The target is an SCP2 domain-containing protein from Micromonosporaceae.

Target sequence: MDPTTEFFEGLNHRPPDPLLGKIRGTVRFELEQGREVETWLLVLSAGSVSATQTDRSADCTVRAARDVFNEIASGRANPFASLLRNRLTVEGKLTLYSYLNHLVPGPPGAHEPRHWARDRGRR

Starting minibinder sequence: MSAKERIESLLEQLKRVLEESGGNDPESEIRIQRLKEKILEELMGASEESKREFAEAFDEIFSR

The predicted pose of the binder on its target:
Amino acid sequence: MDPTTEFFEGLNHRPPDPLLGKIRGTVRFELEQGREVETWLLVLSAGSVSATQTDRSADCTVRAARDVFNEIASGRANPFASLLRNRLTVEGKLTLYSYLNHLVPGPPGAHEPRHWARDRGRR
Amino acid sequence: MSAKERIESLLEQLKRVLEESGGNDPESEIRIQRLKEKILEELMGASEESKREFAEAFDEIFSR
Repeated sequence: MDPTTEFFEGLNHRPPDPLLGKIRGTVRFELEQGREVETWLLVLSAGSVSATQTDRSADCTVRAARDVFNEIASGRANPFASLLRNRLTVEGKLTLYSYLNHLVPGPPGAHEPRHWARDRGRR
Repeated sequence: MSAKERIESLLEQLKRVLEESGGNDPESEIRIQRLKEKILEELMGASEESKREFAEAFDEIFSR
């Protein structure tokens, strides 16, 4: 399964998240591939997040090439760094975009560095 | 204090909280999110040179 689809569909199975408890809003993703645009709408409410392919306006709109978003969704690129390098654009409530960093997976090796003190037997 | 110095200070705070919070407790997660918001807000008003410089810092933080 491709990382973009896994990310959005996976959001619908997240348990309630206290970090999101005070956040309410919508984020629209417009993911471009060739001449086509894949649209996802995230709804954040009361600690929950859901994703649908509904085509409607949102408090925050993210536009990116689908390949760029695949890097983010797989943890190979940081969402903030991607924005700062102009690999995507964000319109509207930037605060909502800032939560994307919390929602996406970390880089493939990130979890291992968090266990750096435990590497006695590492080879 | 310059915008660059403010961003650098916020990044240092973020690094410290990430190092201290190894267990991802709720209060640390809130602090981390607040710092990320402040940093991003500052950077959206910054020069393109600053944005590129701090993009590198974000990659470094999350590669660890």

All structures and outcomes here are computed by a prediction model rather than measured, so real binding may differ.

The first mutant changes the binder's E to N at position 48, in helix 3, and R to Q at position 64, at the C-terminus. It ranks about level with the starting design, which remains the running best. E48 hydrogen-bonds to target N86, whereas the shorter asparagine only grazes it, and position 64 gives up a faint contact with target W116. Neither interaction appears essential.

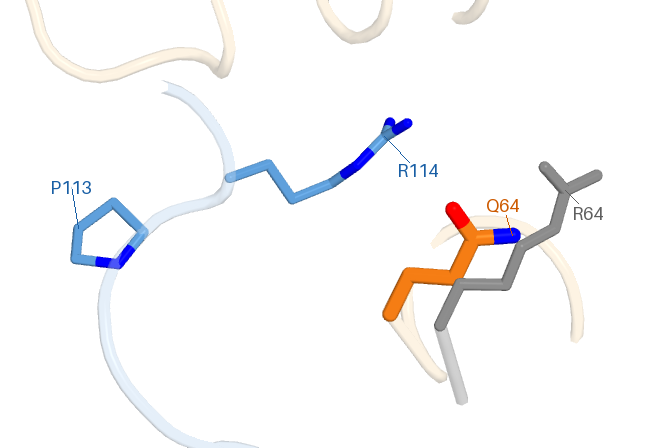
R to Q at position 64 near target P113 and R114, with the old side chain gray, the new one orange and target residues blue. Here and below, any dashes link polar atoms that lie close in one sampled model; only those that persist from model to model count as bonds in the text.

Changing L to F at position 40, in helix 2, together with F to V at positions 54 and 58 and F to H at position 62, in helix 3, is predicted to diminish binding greatly. In the running best, L40 rests on target F80, L94 and S98, F58 on target F80 and L84, and F62 on target N78, while F54 just reaches target L84. The model cannot place the mutant reliably. Adding bulk at one point of this hydrophobic face while removing it elsewhere may spoil the fit, but no single mutation can be blamed.

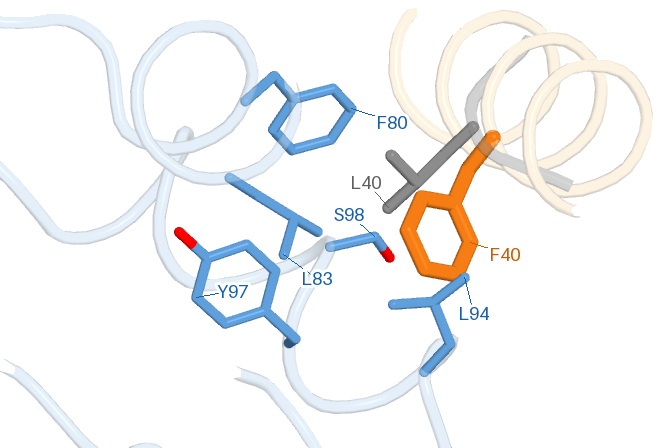
L to F at position 40, overlaid on the earlier design's pose, with target F80, L83, L94, Y97 and S98.

With E to M at position 37, in helix 2, and S to V at position 63, in the tail, the predicted effect is neutral, and neither is kept. Methionine retains contact with target T95 and trades a hydrogen bond to target Y99 for packing against target L94. V63 only skims the target. As the binder shifts, its I30 meets target L19 and its K36 loses a hydrogen bond to target N101, so gains and losses may cancel.

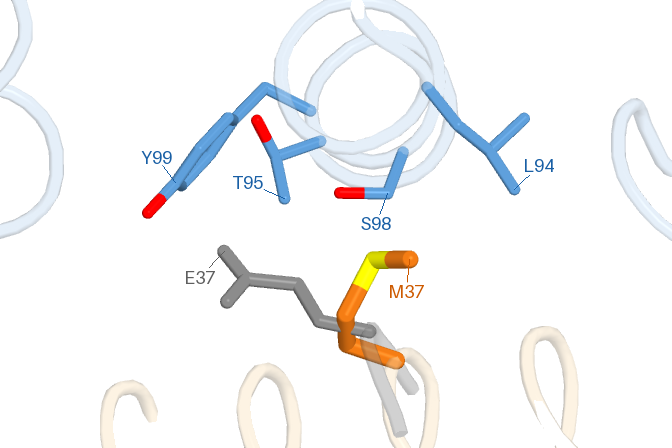
E to M at position 37, beside target L94, T95, S98 and Y99.

A lone mutation, D to P at position 59 in helix 3, ranks lower than the running best. D59 forms a salt bridge with target R85, and with proline there the binder's placement becomes uncertain. Proline removes the negative charge and also lacks the backbone NH that a helix uses for hydrogen bonding. The cost could come from the missing charge pair, a distorted helix or both.

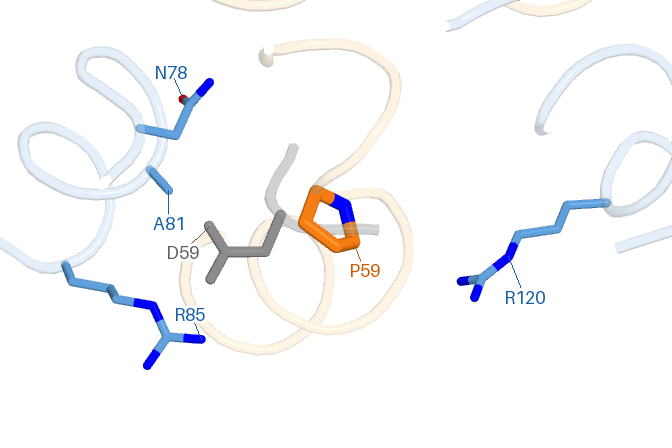
D to P at position 59, with target N78, A81, R85 and R120.

The mutant with N to K at position 24, in the loop before helix 2, and P to L at position 26, early in that helix, ranks higher and becomes the running best. P26 has no stable contact, but leucine reaches target P18 and L19. Position 24 loses its faint touch on target R114. Covering these nonpolar loop residues with a hydrophobic side chain is a plausible source of the gain, although the mutations are not tested apart.

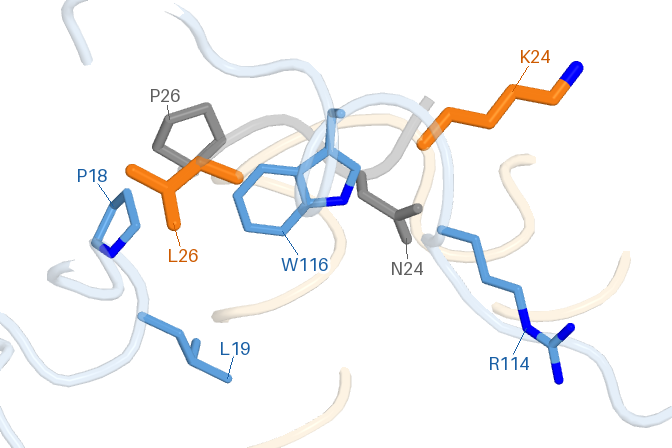
P to L at position 26 and N to K at position 24, with target P18, L19, R114 and W116.

Replacing helix 2 glutamates, E to M at positions 29 and 41, leaves the ranking essentially unchanged, and the running best stands. M29 settles against target L19, which E29 only brushes, while position 41 stays at the fringe of target L94 and now T95. Extra hydrophobic contact around that target loop is evidently not always rewarded.

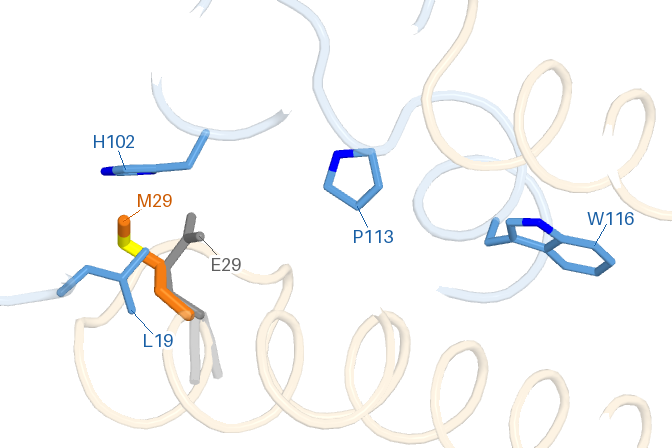
E to M at position 29, near target L19, H102, P113 and W116.

Another mutant combines E to L at position 37, L to Q at position 40, E to H at position 41 and R to E at position 64. It is far less likely to bind, by the model, and is dropped. Of the replaced residues, only L40 is firmly engaged, against target F80, L94 and S98. No dependable complex emerges for the mutant. A polar amide on this largely nonpolar patch is the leading suspect, since burying it without hydrogen-bond partners is costly.

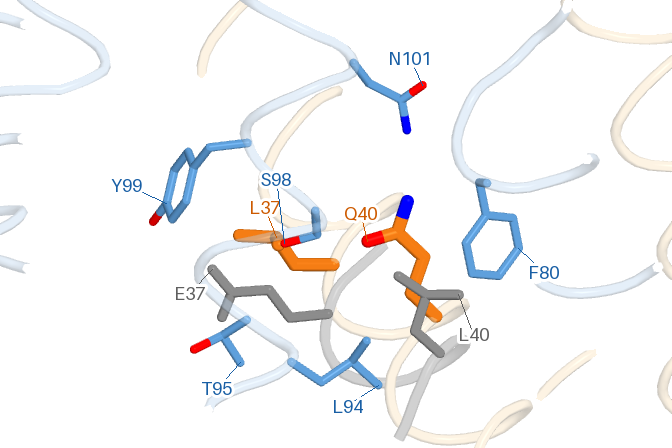
L to Q at position 40 and E to L at position 37, with target F80, L94, T95, S98, Y99 and N101.

Q to I at position 33 and M to G at position 44, in helix 2, come with A to F at position 55 and F to M at position 58, in helix 3. The predicted effect is strongly negative. Beforehand, Q33 hydrogen-bonds to target S98, M44 covers target L83 and L94, A55 nestles against target A81, L84 and R85, and F58 lies on target F80 and L84. Afterward, the model finds no convincing arrangement. A lost hydrogen bond, a helix loosened by glycine, crowding at 55 and a missing ring at 58 could each contribute.

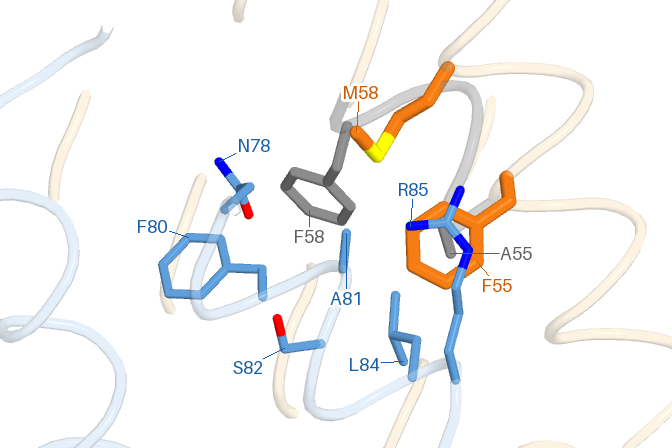
A to F at position 55 and F to M at position 58, overlaid on the earlier design's pose, with target N78, F80, A81, S82, L84 and R85.

S to T at position 21, in helix 1, and E to K at position 29 together score about the same as the running best and are not retained. The binder moves, but position 21 still has no lasting contact and position 29 still only grazes target L19. Tolerance of a charge reversal suggests that no important charge pairing depends on position 29.

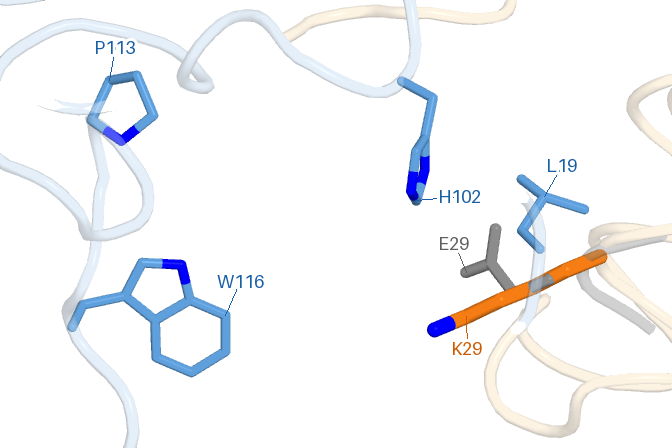
E to K at position 29, near target L19, H102, P113 and W116.

Pairing E to L at position 37 with E to R at position 41 is predicted to boost binding, and both enter the running best. The glutamates, a helical turn apart, make only marginal contact, whereas L37 packs against target T95 and R41 hydrogen-bonds to it. Threonine offers both a methyl and a hydroxyl group, which may explain why this pair suits it.

The binder also repositions. Its Q33 gains hydrogen bonds to target N101 and the backbone of target S98, its L40 exchanges target S98 for L84, and its M44 leaves target L94. L37 also appears in the much poorer mutant carrying Q40, which points to its companions as the trouble there.

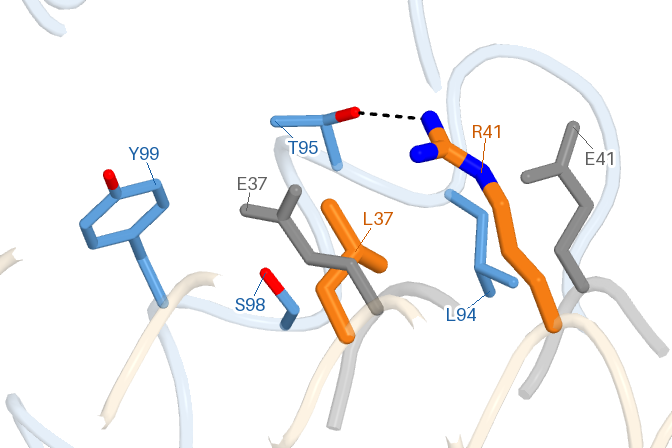
E to L at position 37 and E to R at position 41, with target L94, T95, S98 and Y99.

Next, L to F at position 37 and E to Y at position 56, in helix 3, make no appreciable difference to the ranking, so the running best is unchanged. The ring at 37 spreads from target T95 onto L94 and S98, and binder K15 meets target W116. However, R41 loses its hydrogen bond to target T95, perhaps offsetting the broader packing. Position 56 hardly engages target R85 either way.

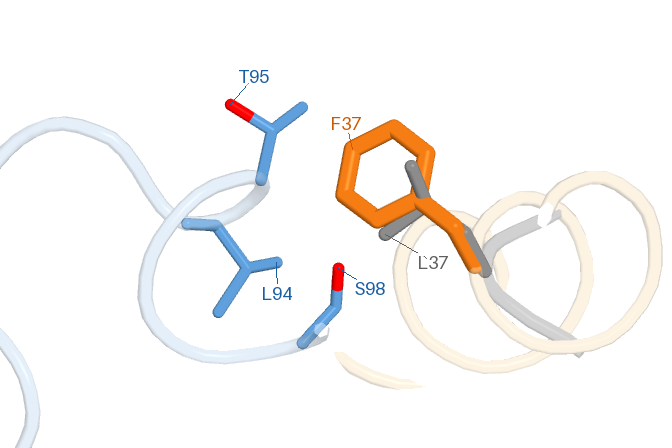
L to F at position 37, beside target L94, T95 and S98.

A mutant carrying L to Q at position 26 and K to R at position 51, in helix 3, is far inferior by the score. Q26 holds on to target P18 but loses L19, while arginine lies against target L84 as lysine does. The binder shifts, separating its Q33 from target N101 and its A55 from target A81. This fits the earlier hint that a hydrophobic residue at 26 matters, though R51 may share the blame.

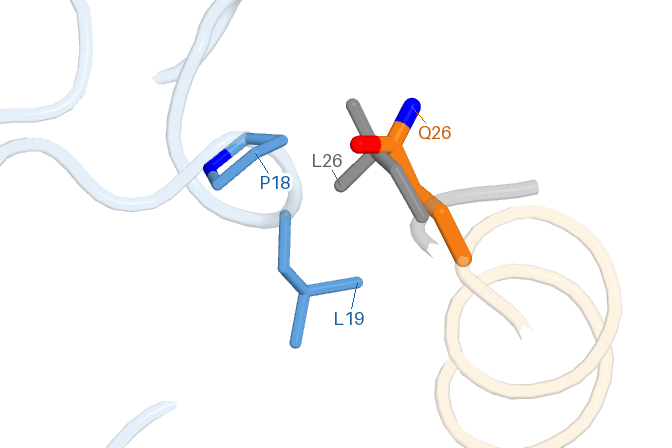
L to Q at position 26, beside target P18 and L19.

For E to I at position 29 with F to N at position 62, predicted binding is about the same, and neither is carried forward. In a shifted pose, I29 makes firmer contact with target L19, much as methionine does. F62 by now only skirts target N78 and N101, and asparagine is similarly loose near target N78, P107, A110 and H111. Both positions seem peripheral.

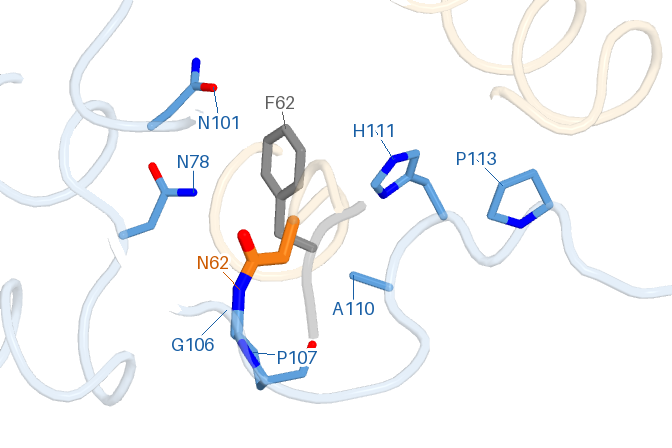
F to N at position 62, with target N78, N101, G106, P107, A110, H111 and P113.

K to A at position 36, in helix 2, is combined with E to R at position 56, S to A at position 63 and R to Q at position 64. This mutant is superior by the score and becomes the running best. The contacts do not explain why. A36 still meets target F80, R56 remains marginal at target R85, A63 loosens against target P107, and Q64 brushes target H111 and E112. Binder Q33 even loses its hydrogen bond to target N101.

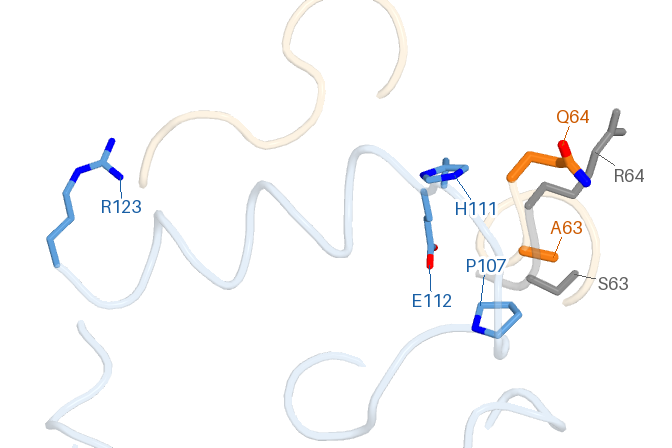
R to Q at position 64 and S to A at position 63, with target P107, H111, E112 and R123.

Mutating L to Q at position 37 and L to Y at position 40 gives a design that ranks far lower. Glutamine keeps little of leucine's packing against target T95 and S98. Tyrosine still reaches target F80, L83 and L94, but swaps L84 for S98. The binder moves, losing the R41 hydrogen bond to target T95 and the M44 contact with target L83. Every replacement of L40 so far accompanies a large drop, suggesting that both its size and its nonpolar character matter, although it is never changed alone.

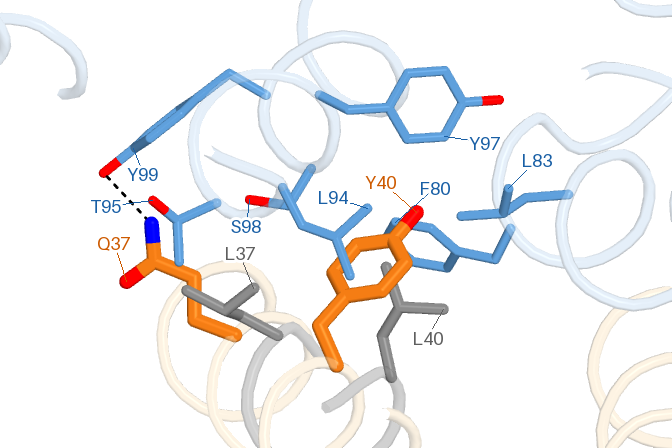
L to Y at position 40 and L to Q at position 37, with target F80, L83, L94, T95, Y97, S98 and Y99.

F to Q at position 58 plus Q to N at position 64 is predicted to diminish binding sharply. F58 presses against target F80 and L84, whereas Q64 lightly touches target H111 and E112. The mutant cannot be positioned with confidence. Because the tail change is conservative and peripheral, replacing an aromatic ring with a polar amide on the hydrophobic patch is the likelier cause.

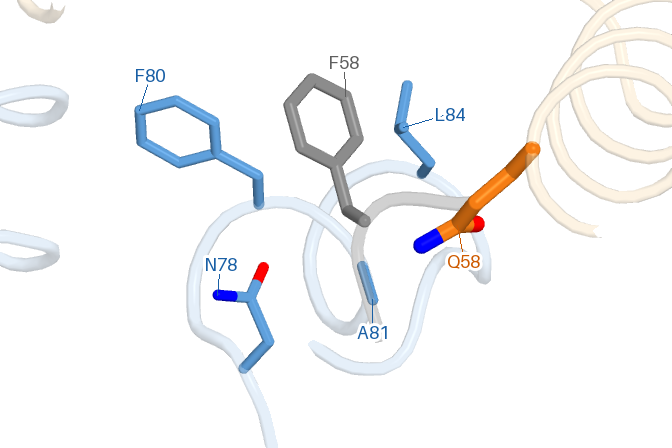
F to Q at position 58, overlaid on the earlier design's pose, with target N78, F80, A81 and L84.

On its own, L to I at position 18, in helix 1, makes the design more likely to bind, by the model, and joins the running best. Leucine has no persistent target contact, but isoleucine lies against target R120, while binder A36 loses contact with target F80. The gain belongs to this mutation. Its different branching may fit the aliphatic stretch of the arginine better, or adjust how the binder's helices sit together.

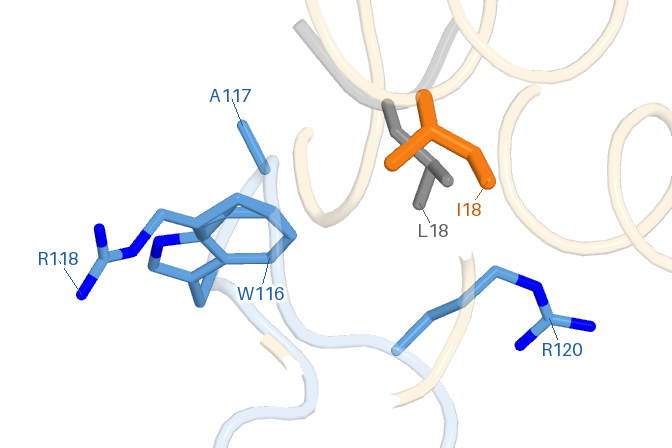
L to I at position 18, with target W116, A117, R118 and R120.

With I to R at position 30 and L to V at position 37, both in helix 2, the predicted effect is strongly negative, and neither is kept. R30 still contacts target L19, but valine only grazes target T95 and S98, where leucine covers both along with L94. New contacts from binder A36 and F62 to target F80 do not compensate. Valine's shorter reach and weaker helix preference, or a charge beside the nonpolar target L19, could be responsible.

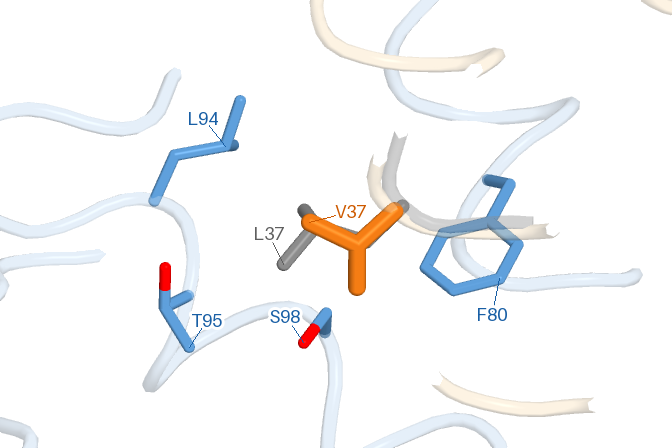
L to V at position 37, with target F80, L94, T95 and S98.

The best design overall carries I18, K24, L26, A36, L37, R41, R56, A63 and Q64. It ranks far higher than the start, and its interface is predicted with confidence.

Final sequence: MSAKERIESLLEQLKRVIEESGGKDLESEIRIQRLALKILRELMGASEESKREFARAFDEIFAQ

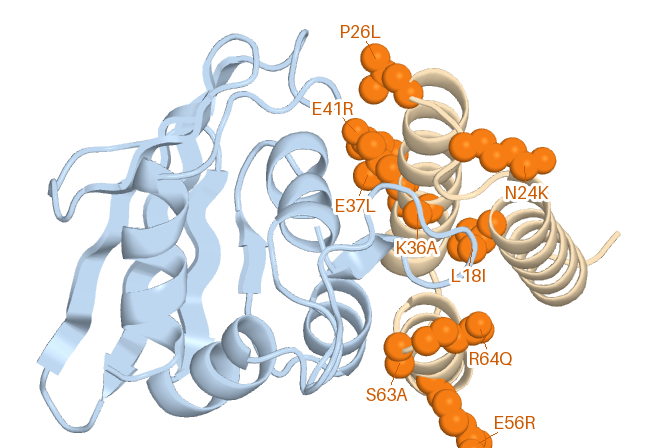
The final complex, with the target pale blue, the binder pale orange and side chains that differ from the start as orange spheres.

The predictions favor a binder whose helices 2 and 3 cover target F80, L83, L84 and L94 with closely fitted nonpolar side chains. Leucine at 40 and phenylalanine at 58 have the strongest support, though it comes from combined mutations, and L43, M44 and a small A55 complete that face. Position 37 does well with leucine or phenylalanine against target T95. Farther out, the model favors aliphatic residues at 26 and 30 against the target's P18 and L19 loop, and isoleucine at 18 against target R120.

The polar contacts to preserve in the modelled complex are binder Q33 with target S98 and R120, binder R41 with target T95, and binder D59 with target R85. Binder positions 29, 48, 56 and 62 to 64 appear more forgiving. The predictions argue against aromatic or polar residues at 40, loss of the ring at 58 and proline at 59. More tentatively, they disfavor polar or charged residues at 26 and 30, valine or glutamine at 37, glycine at 44 and bulk at 55.